# Mutations in an antibody Fv against a thiamin transporter membrane protein

The target is a thiamin transporter membrane protein from Gammaproteobacteria: MKLYRALCLVAALLGSAVWTQTAQAAEDPALDSATASAVVEQTVNLNQATSAELQLLKGVGPKTAEAIIAWREQEGPFQDVEQLLAIKGIGEKTLQAIRDRLTL

The starting Fv, with heavy (HC) and light (LC) chains each numbered sequentially: VH: EVQLVQSGAEVKKPGSSVKVSCKASGGILDNLVFSWVRQAPGQGLEWMGAIDATRGTANYAQKFQGRVTITADESTSTAYMELSSLRSEDTAVYYCARLNLDDQYLDYWGQGTLVTVSS VL: NFMLTQPHSVSESPGKTVTISCTRSSGSIDLPSVQWYQQRPGSAPTTVIYEDSKRPSGVPDRFSGSIDSSSNSASLTISGLKTEDEADYYCQSLTSLPWGSVFGGGTKLTVL

In silico complex, binder last:
Amino acid sequence: MKLYRALCLVAALLGSAVWTQTAQAAEDPALDSATASAVVEQTVNLNQATSAELQLLKGVGPKTAEAIIAWREQEGPFQDVEQLLAIKGIGEKTLQAIRDRLTL
Amino acid sequence: EVQLVQSGAEVKKPGSSVKVSCKASGGILDNLVFSWVRQAPGQGLEWMGAIDATRGTANYAQKFQGRVTITADESTSTAYMELSSLRSEDTAVYYCARLNLDDQYLDYWGQGTLVTVSS
Amino acid sequence: NFMLTQPHSVSESPGKTVTISCTRSSGSIDLPSVQWYQQRPGSAPTTVIYEDSKRPSGVPDRFSGSIDSSSNSASLTISGLKTEDEADYYCQSLTSLPWGSVFGGGTKLTVL
């Protein structure tokens, strides 16, 4: 129960972050090692994100977020983040700024 | 000022292959994505494929899949398009063009390379 | 997976205005940018409109572009026609294939 709460906070960032959870570490300094995971910005899944979640991305406003959603409904799931460049309002500068936050 | 300079005109027989080059010179480009577009006599523009010279990844129009190979040499800012199993219908002017990834259009065009396929 | 359809030819007198349409067959014309290219005989294409309505440096402001969402189409409008505007015009959009393009069939503009 107590350990479960700490684990949830760290696991949300983890993927394969260095620390998390071998070291759920129960009563032990697992909390000391979670910081590497915590510095990773939250990722956004292009194929499942809501308009609000997409707008957390730098350079993505409401019109751009709705265009991303409309694109995936029309063309099917993104298979390559480079496909974003076909959407009006998304150029190379925007893609470079957000690339590391994107998942498929 | 940036120019795309293509290799010279070629005359080919049916069943052979052609390889056209396209070199970007005279300036610095912020991305090296080259598209190949052909135009048969009296006809419109037809996209064939493109390559990101930095990543080495190429994509092709379905019509040309299996006959076209697009390659690039990032160090010389040069792209190549090879079309195999040539037919008389492949007689066309072949253009390379740079895709501006920020503005999403073909901003620089080569002068075109006439390929004539005749027996 | 879509086509862009243009009229085969249009003509108009010098000083007048012409509009060339570009209709998308499936999917929304609004999602990608629409470009317009001018090709004079014997020359490579050059851009007159990008991102639906923007002009590259050096393109006169009598060239304008627009989108009509309800008809799923784009238009190139050339006002104050000059004889030098006589050319073929192509619309274009990027596709779902990375860096992929589709061109319209082209429109021959004759200035009488």

Every structure and binding outcome described here is predicted by computation rather than measured.

## Trial 1: LC G27L

LC Gly27, in CDR-L1, just brushes target Gln74. With leucine here, the modelled interaction gets much weaker, so the starting Fv remains the parent sequence, the best so far. The mutant cannot be placed reliably on the target; perhaps the loop needs glycine's small size or backbone freedom.

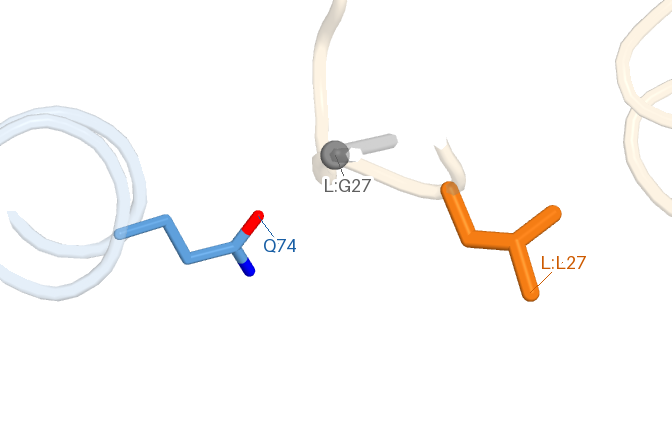
LC G27L beside target Gln74, with the old side chain gray, the new one orange and target residues blue. Throughout, dashed lines are the polar contacts of just the one model drawn; some don't hold up in repeat predictions, and the text doesn't count them.

## Trial 2: HC D102K

In CDR-H3, HC Asp102 rests against target Glu92 and hydrogen-bonds to the backbone of Glu92 and Lys93. Lysine is expected to reduce affinity sharply and is dropped. No dependable binding mode emerges. Backbone NH groups at the start of a helix generally welcome a carboxylate, and lysine probably fails because it cannot accept their hydrogen bonds.

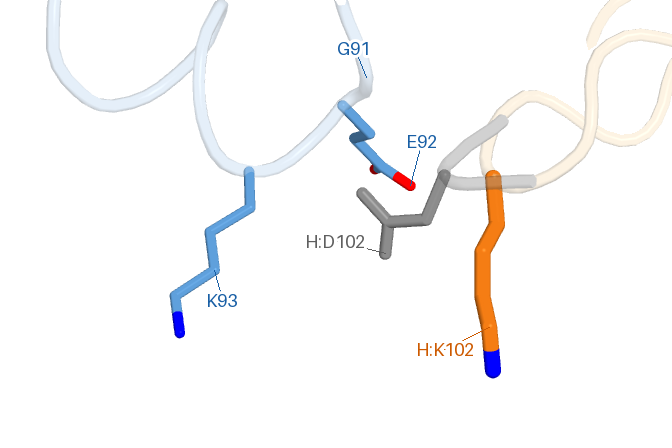
HC D102K with target Gly91, Glu92 and Lys93.

## Trial 3: LC L31F

LC Leu31 lies against target Ala67, Ala70 and Trp71, while its backbone pairs with that of target Lys88. The phenylalanine variant is expected to be a much weaker binder, so leucine stays. Its placement is uncertain, but a rigid ring may fit this helical surface poorly.

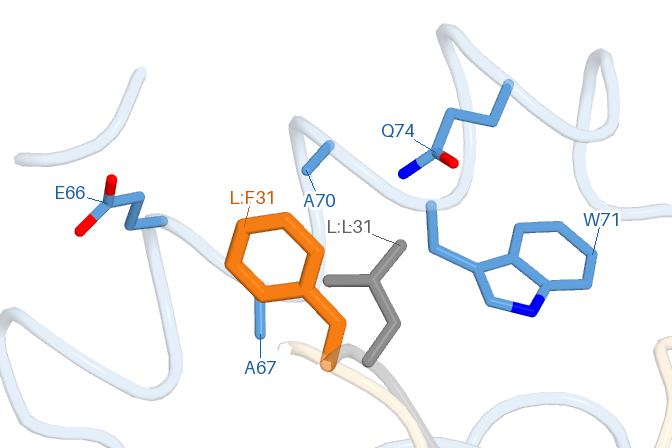
LC L31F near target Ala67, Ala70 and Trp71.

## Trial 4: LC G27A/P32E

Both original residues make only glancing contact, LC Gly27 with target Gln74 and LC Pro32 with target Ala86 and Lys88. The modelled interaction gets weaker, and neither mutation is kept. The Fv binds in a different pose, where LC Ala27 has no lasting contact and LC Glu32 makes a salt bridge to target Lys58 and a backbone hydrogen bond to Lys93. These new bonds apparently do not compensate for the rearrangement.

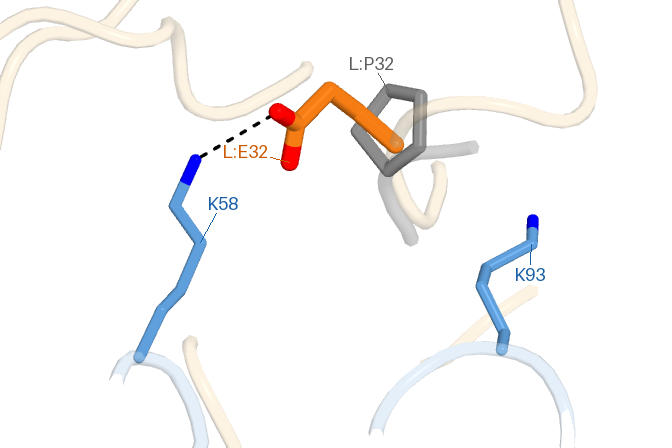
LC P32E with target Lys58 and Lys93, the old binder superimposed on the new pose.

## Trial 5: HC Q104M

HC Gln104 hydrogen-bonds to the target backbone at Leu85, Ile87 and Ile90. Methionine is expected to reduce affinity and is set aside. It contacts target Leu85 and Gly91, but lacks the amide that probably anchors CDR-H3. Its neighbours loosen too: HC Leu101 leaves target Leu85, and HC Asp102 loses its hold on target Glu92.

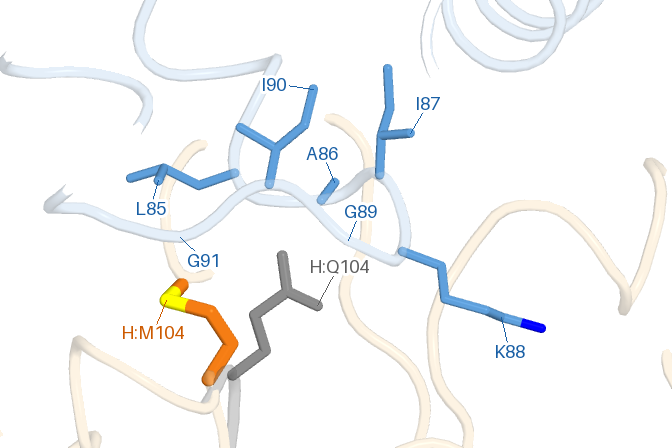
HC Q104M against the target stretch from Leu85 to Gly91.

## Trial 6: LC L31W

Tryptophan now replaces LC Leu31, which sits on target Ala67, Ala70 and Trp71. A much weaker binder is expected, and the parent sequence stands. As with phenylalanine, no convincing complex is predicted, suggesting little room for aromatic bulk.

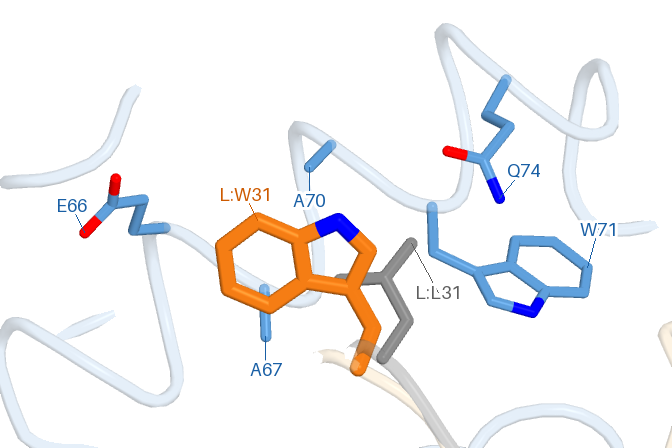
LC L31W near target Ala67, Ala70 and Trp71.

## Trial 7: LC P32S

LC Pro32, which grazes target Ala86 and Lys88, becomes serine. This is expected to enhance affinity, and the mutation enters the parent sequence. Serine hydrogen-bonds to the backbone of target Ala86. A small donor probably suits this spot, and neither proline nor the glutamate tried earlier offers one in its side chain.

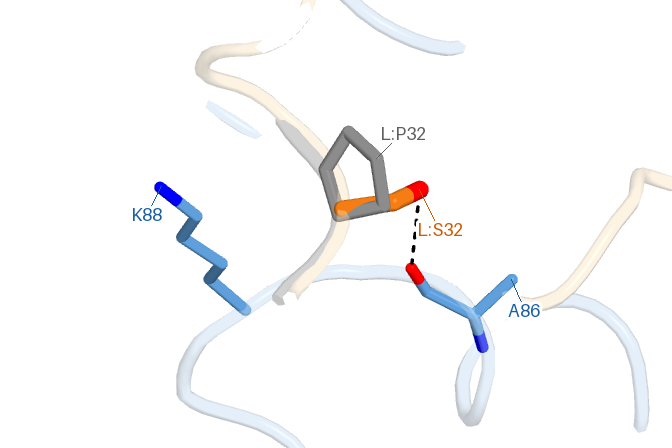
LC P32S with target Ala86 and Lys88.

## Trial 8: HC D102E

HC Asp102 now leans on both target Glu92 and Lys93 and bonds to their backbone. With glutamate the modelled interaction gets stronger, so it is carried forward. The hydrogen bonds persist, while packing shifts to target Gly91 and Lys93. The extra methylene may let the carboxylate settle more comfortably over the helix end.

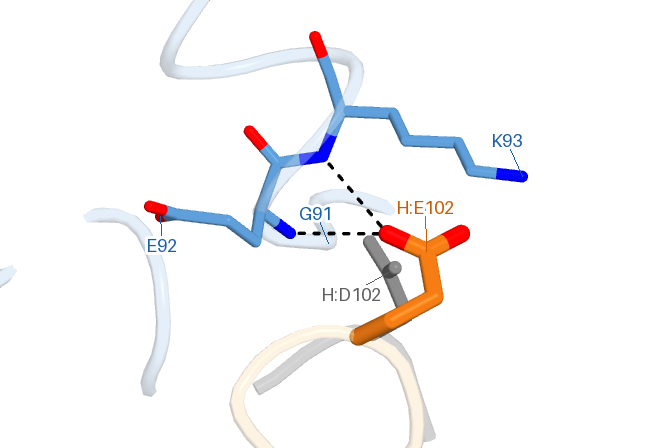
HC D102E with target Gly91, Glu92 and Lys93.

## Trial 9: HC L101E

HC Leu101 nestles against target Leu85 and Glu92, sharing a backbone hydrogen bond with the latter. Glutamate is expected to reduce affinity greatly and is rejected. It only skims target Glu92 and Lys93, and HC Glu102 loses its hydrogen bonds and its contact with target Gly91. Lost hydrophobic packing and repulsion from target Glu92 are plausible causes.

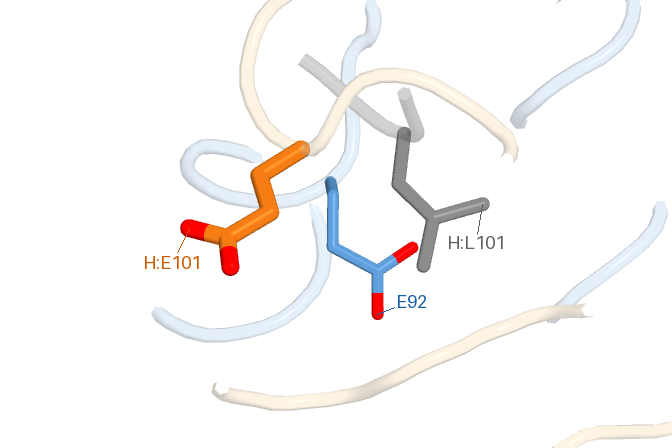
HC L101E beside target Glu92, the old binder overlaid on the new pose.

## Trial 10: HC Q104D/LC D30Y

HC Gln104 touches target Leu85 and bonds to the backbone of Leu85 and Ile90; LC Asp30 bonds through its own backbone to target Lys88. The double mutant is expected to be a much weaker binder and is discarded. LC Tyr30 keeps that bond, but HC Asp104 shifts to target Gly91 and the Glu92 backbone. HC Glu102 loses those same contacts, and HC Leu101 its backbone bond, although LC Trp99 gains contact with target Leu85. The two CDR-H3 acids may compete for one site, but the tyrosine could also contribute.

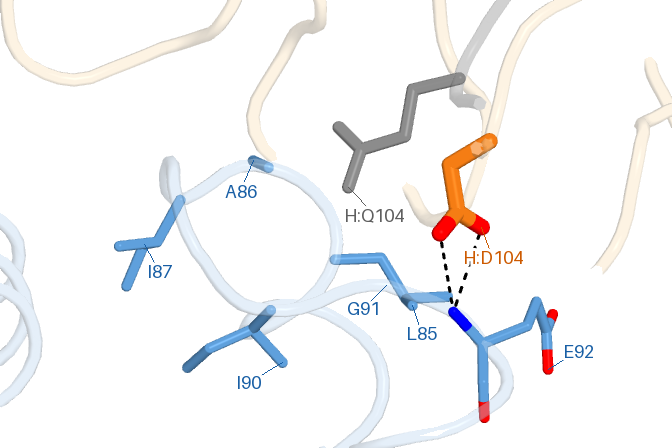
HC Q104D with target Leu85, Ile90, Gly91 and Glu92.

## Trial 11: LC S96D/P98A

In CDR-L3, LC Ser96 contacts target Trp71 and Glu75 and makes a backbone hydrogen bond to Gln83, while LC Pro98 covers target Asp80, Glu82 and Gln83. The modelled interaction gets far weaker, so both originals stay. The mutant has no well-defined pose. An added acid near target Glu75, the loss of proline, or both could be responsible.

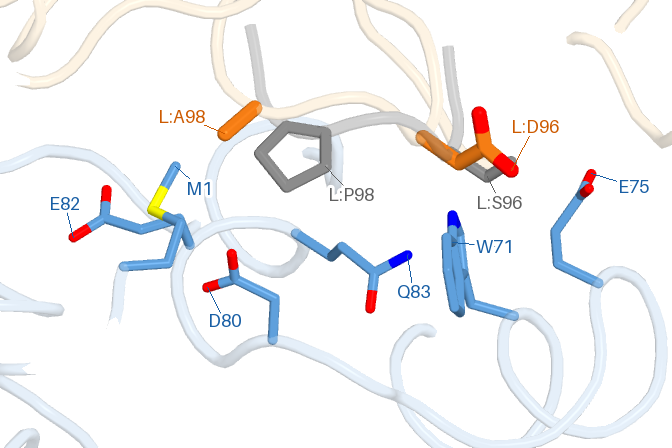
LC S96D/P98A with target Trp71, Glu75, Asp80, Glu82 and Gln83.

## Trial 12: LC D30S

LC Asp30 engages target Lys88 through a backbone hydrogen bond. Serine is expected to leave affinity about the same, and the parent sequence is retained. The bond survives, which suggests that the aspartate's charge matters little.

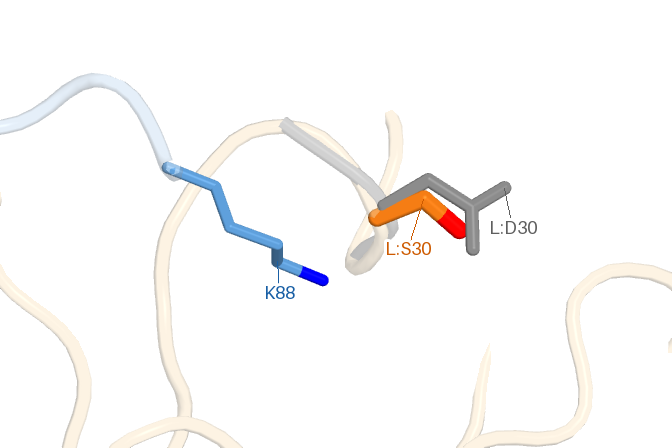
LC D30S beside target Lys88.

## Trial 13: HC D52N/LC W99Y

HC Asp52, in CDR-H2, has no persistent target contact, whereas LC Trp99 lies against target Glu82. Together the mutations are expected to give a stronger binder, and both join the parent sequence. LC Tyr99 keeps the packing and adds a hydrogen bond to target Glu82, which HC Asn52 lightly touches. HC Asn31 also engages target Glu92, while LC Leu31 slips off target Ala67. The new hydroxyl and the removal of a nearby negative charge could each help; this trial cannot separate them.

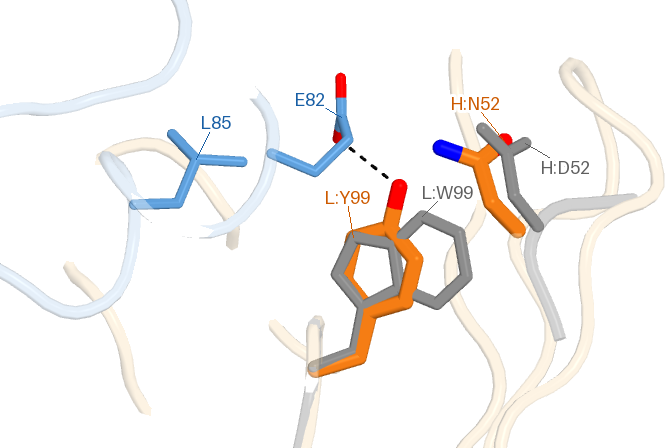
HC D52N/LC W99Y with target Glu82 and Leu85.

## Trial 14: HC N31R

HC Asn31, in CDR-H1, touches and hydrogen-bonds to target Glu92. With arginine the modelled interaction is essentially unchanged, so asparagine stays. Arginine forms salt bridges with target Glu82 and Glu92, and HC Arg55 gains one with target Asp80. The new charge also approaches target Arg99, which may cancel the benefit.

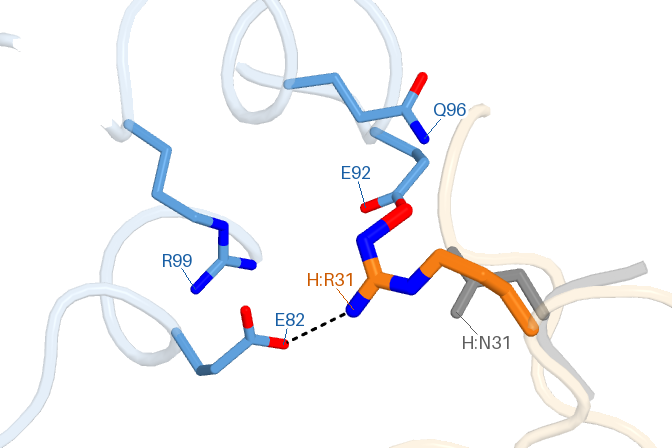
HC N31R among target Glu82, Glu92, Gln96 and Arg99.

## Trial 15: LC S96L

LC Ser96, next to target Trp71, Glu75 and Gln83, is now mutated alone. Leucine is expected to reduce affinity severely and is not adopted. Local contacts hold, yet HC Leu101 loses target Leu85, and LC Asp30 its bond to target Lys88. The larger side chain may nudge the whole Fv out of position.

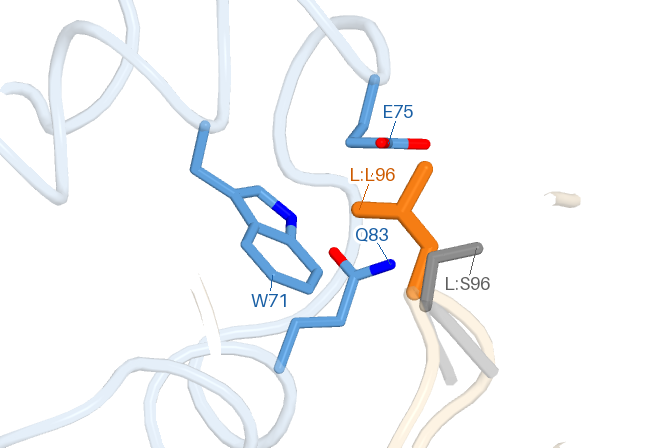
LC S96L with target Trp71, Glu75 and Gln83.

## Trial 16: HC E102I

HC Glu102 lies along target Gly91 and Lys93, bonding to the backbone of Glu92 and Lys93. The isoleucine variant is expected to be a weaker binder, so glutamate remains. Isoleucine makes only faint contact with target Gly91 and Glu92; HC Asn31 loses its packing against target Glu92, and HC Gln104 its bond to target Ile87. This again points to a need for a hydrogen-bond acceptor.

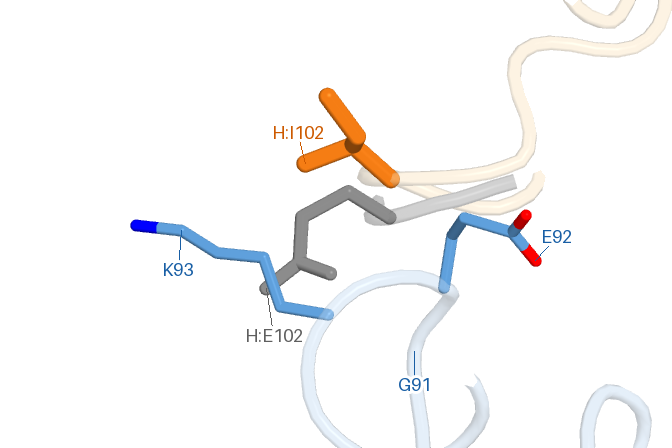
HC E102I with target Gly91, Glu92 and Lys93.

## Trial 17: LC P98G

LC Pro98 presses against target Asp80, Glu82 and Gln83. With glycine the modelled interaction gets much weaker, and proline is kept. Glycine holds no stable contact, so the ring probably supplies both packing surface and loop rigidity.

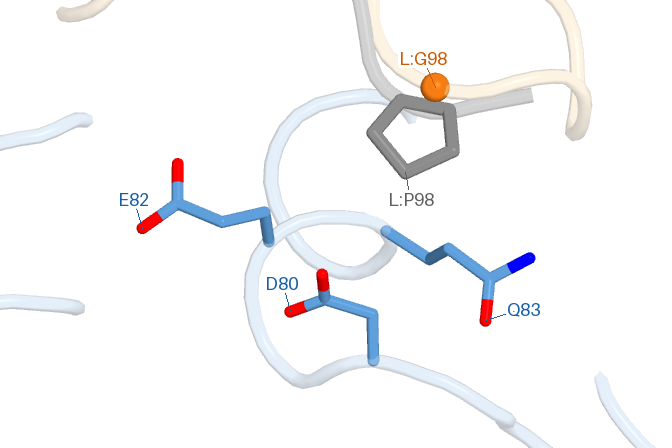
LC P98G with target Asp80, Glu82 and Gln83.

## HC D52N/D102E with LC P32S/W99Y

The best design overall carries these four mutations and is expected to be a much stronger binder than the starting Fv, with a confidently predicted interface.

Its sequence is: VH: EVQLVQSGAEVKKPGSSVKVSCKASGGILDNLVFSWVRQAPGQGLEWMGAINATRGTANYAQKFQGRVTITADESTSTAYMELSSLRSEDTAVYYCARLNLEDQYLDYWGQGTLVTVSS VL: NFMLTQPHSVSESPGKTVTISCTRSSGSIDLSSVQWYQQRPGSAPTTVIYEDSKRPSGVPDRFSGSIDSSSNSASLTISGLKTEDEADYYCQSLTSLPYGSVFGGGTKLTVL

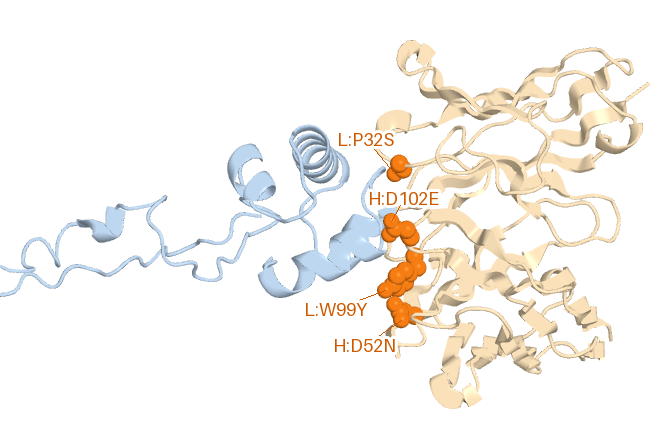
The final complex, with the target pale blue, the binder pale orange and side chains that differ from the start as orange spheres.

## What the predictions favor

The predictions favor a binder that satisfies the target's exposed backbone from Leu85 to Lys93. That means an amide at HC 104, a carboxylate at HC 102, preferably glutamate, and a small donor such as serine at LC 32.

For packing, they favor leucine at HC 101 and LC 31, proline at LC 98, a compact serine at LC 96 and glycine at LC 27. Near target Glu82, they prefer LC Tyr99 together with a neutral HC Asn52. Serine at LC 30 and arginine at HC 31 are tolerated, though even the arginine's extra salt bridges bring no predicted gain.

They disfavor aromatics at LC 31, leucine at LC 27 or LC 96, glycine at LC 98, an acid at HC 101, and any replacement at HC 102 or HC 104 that gives up the existing hydrogen bonds to the target backbone.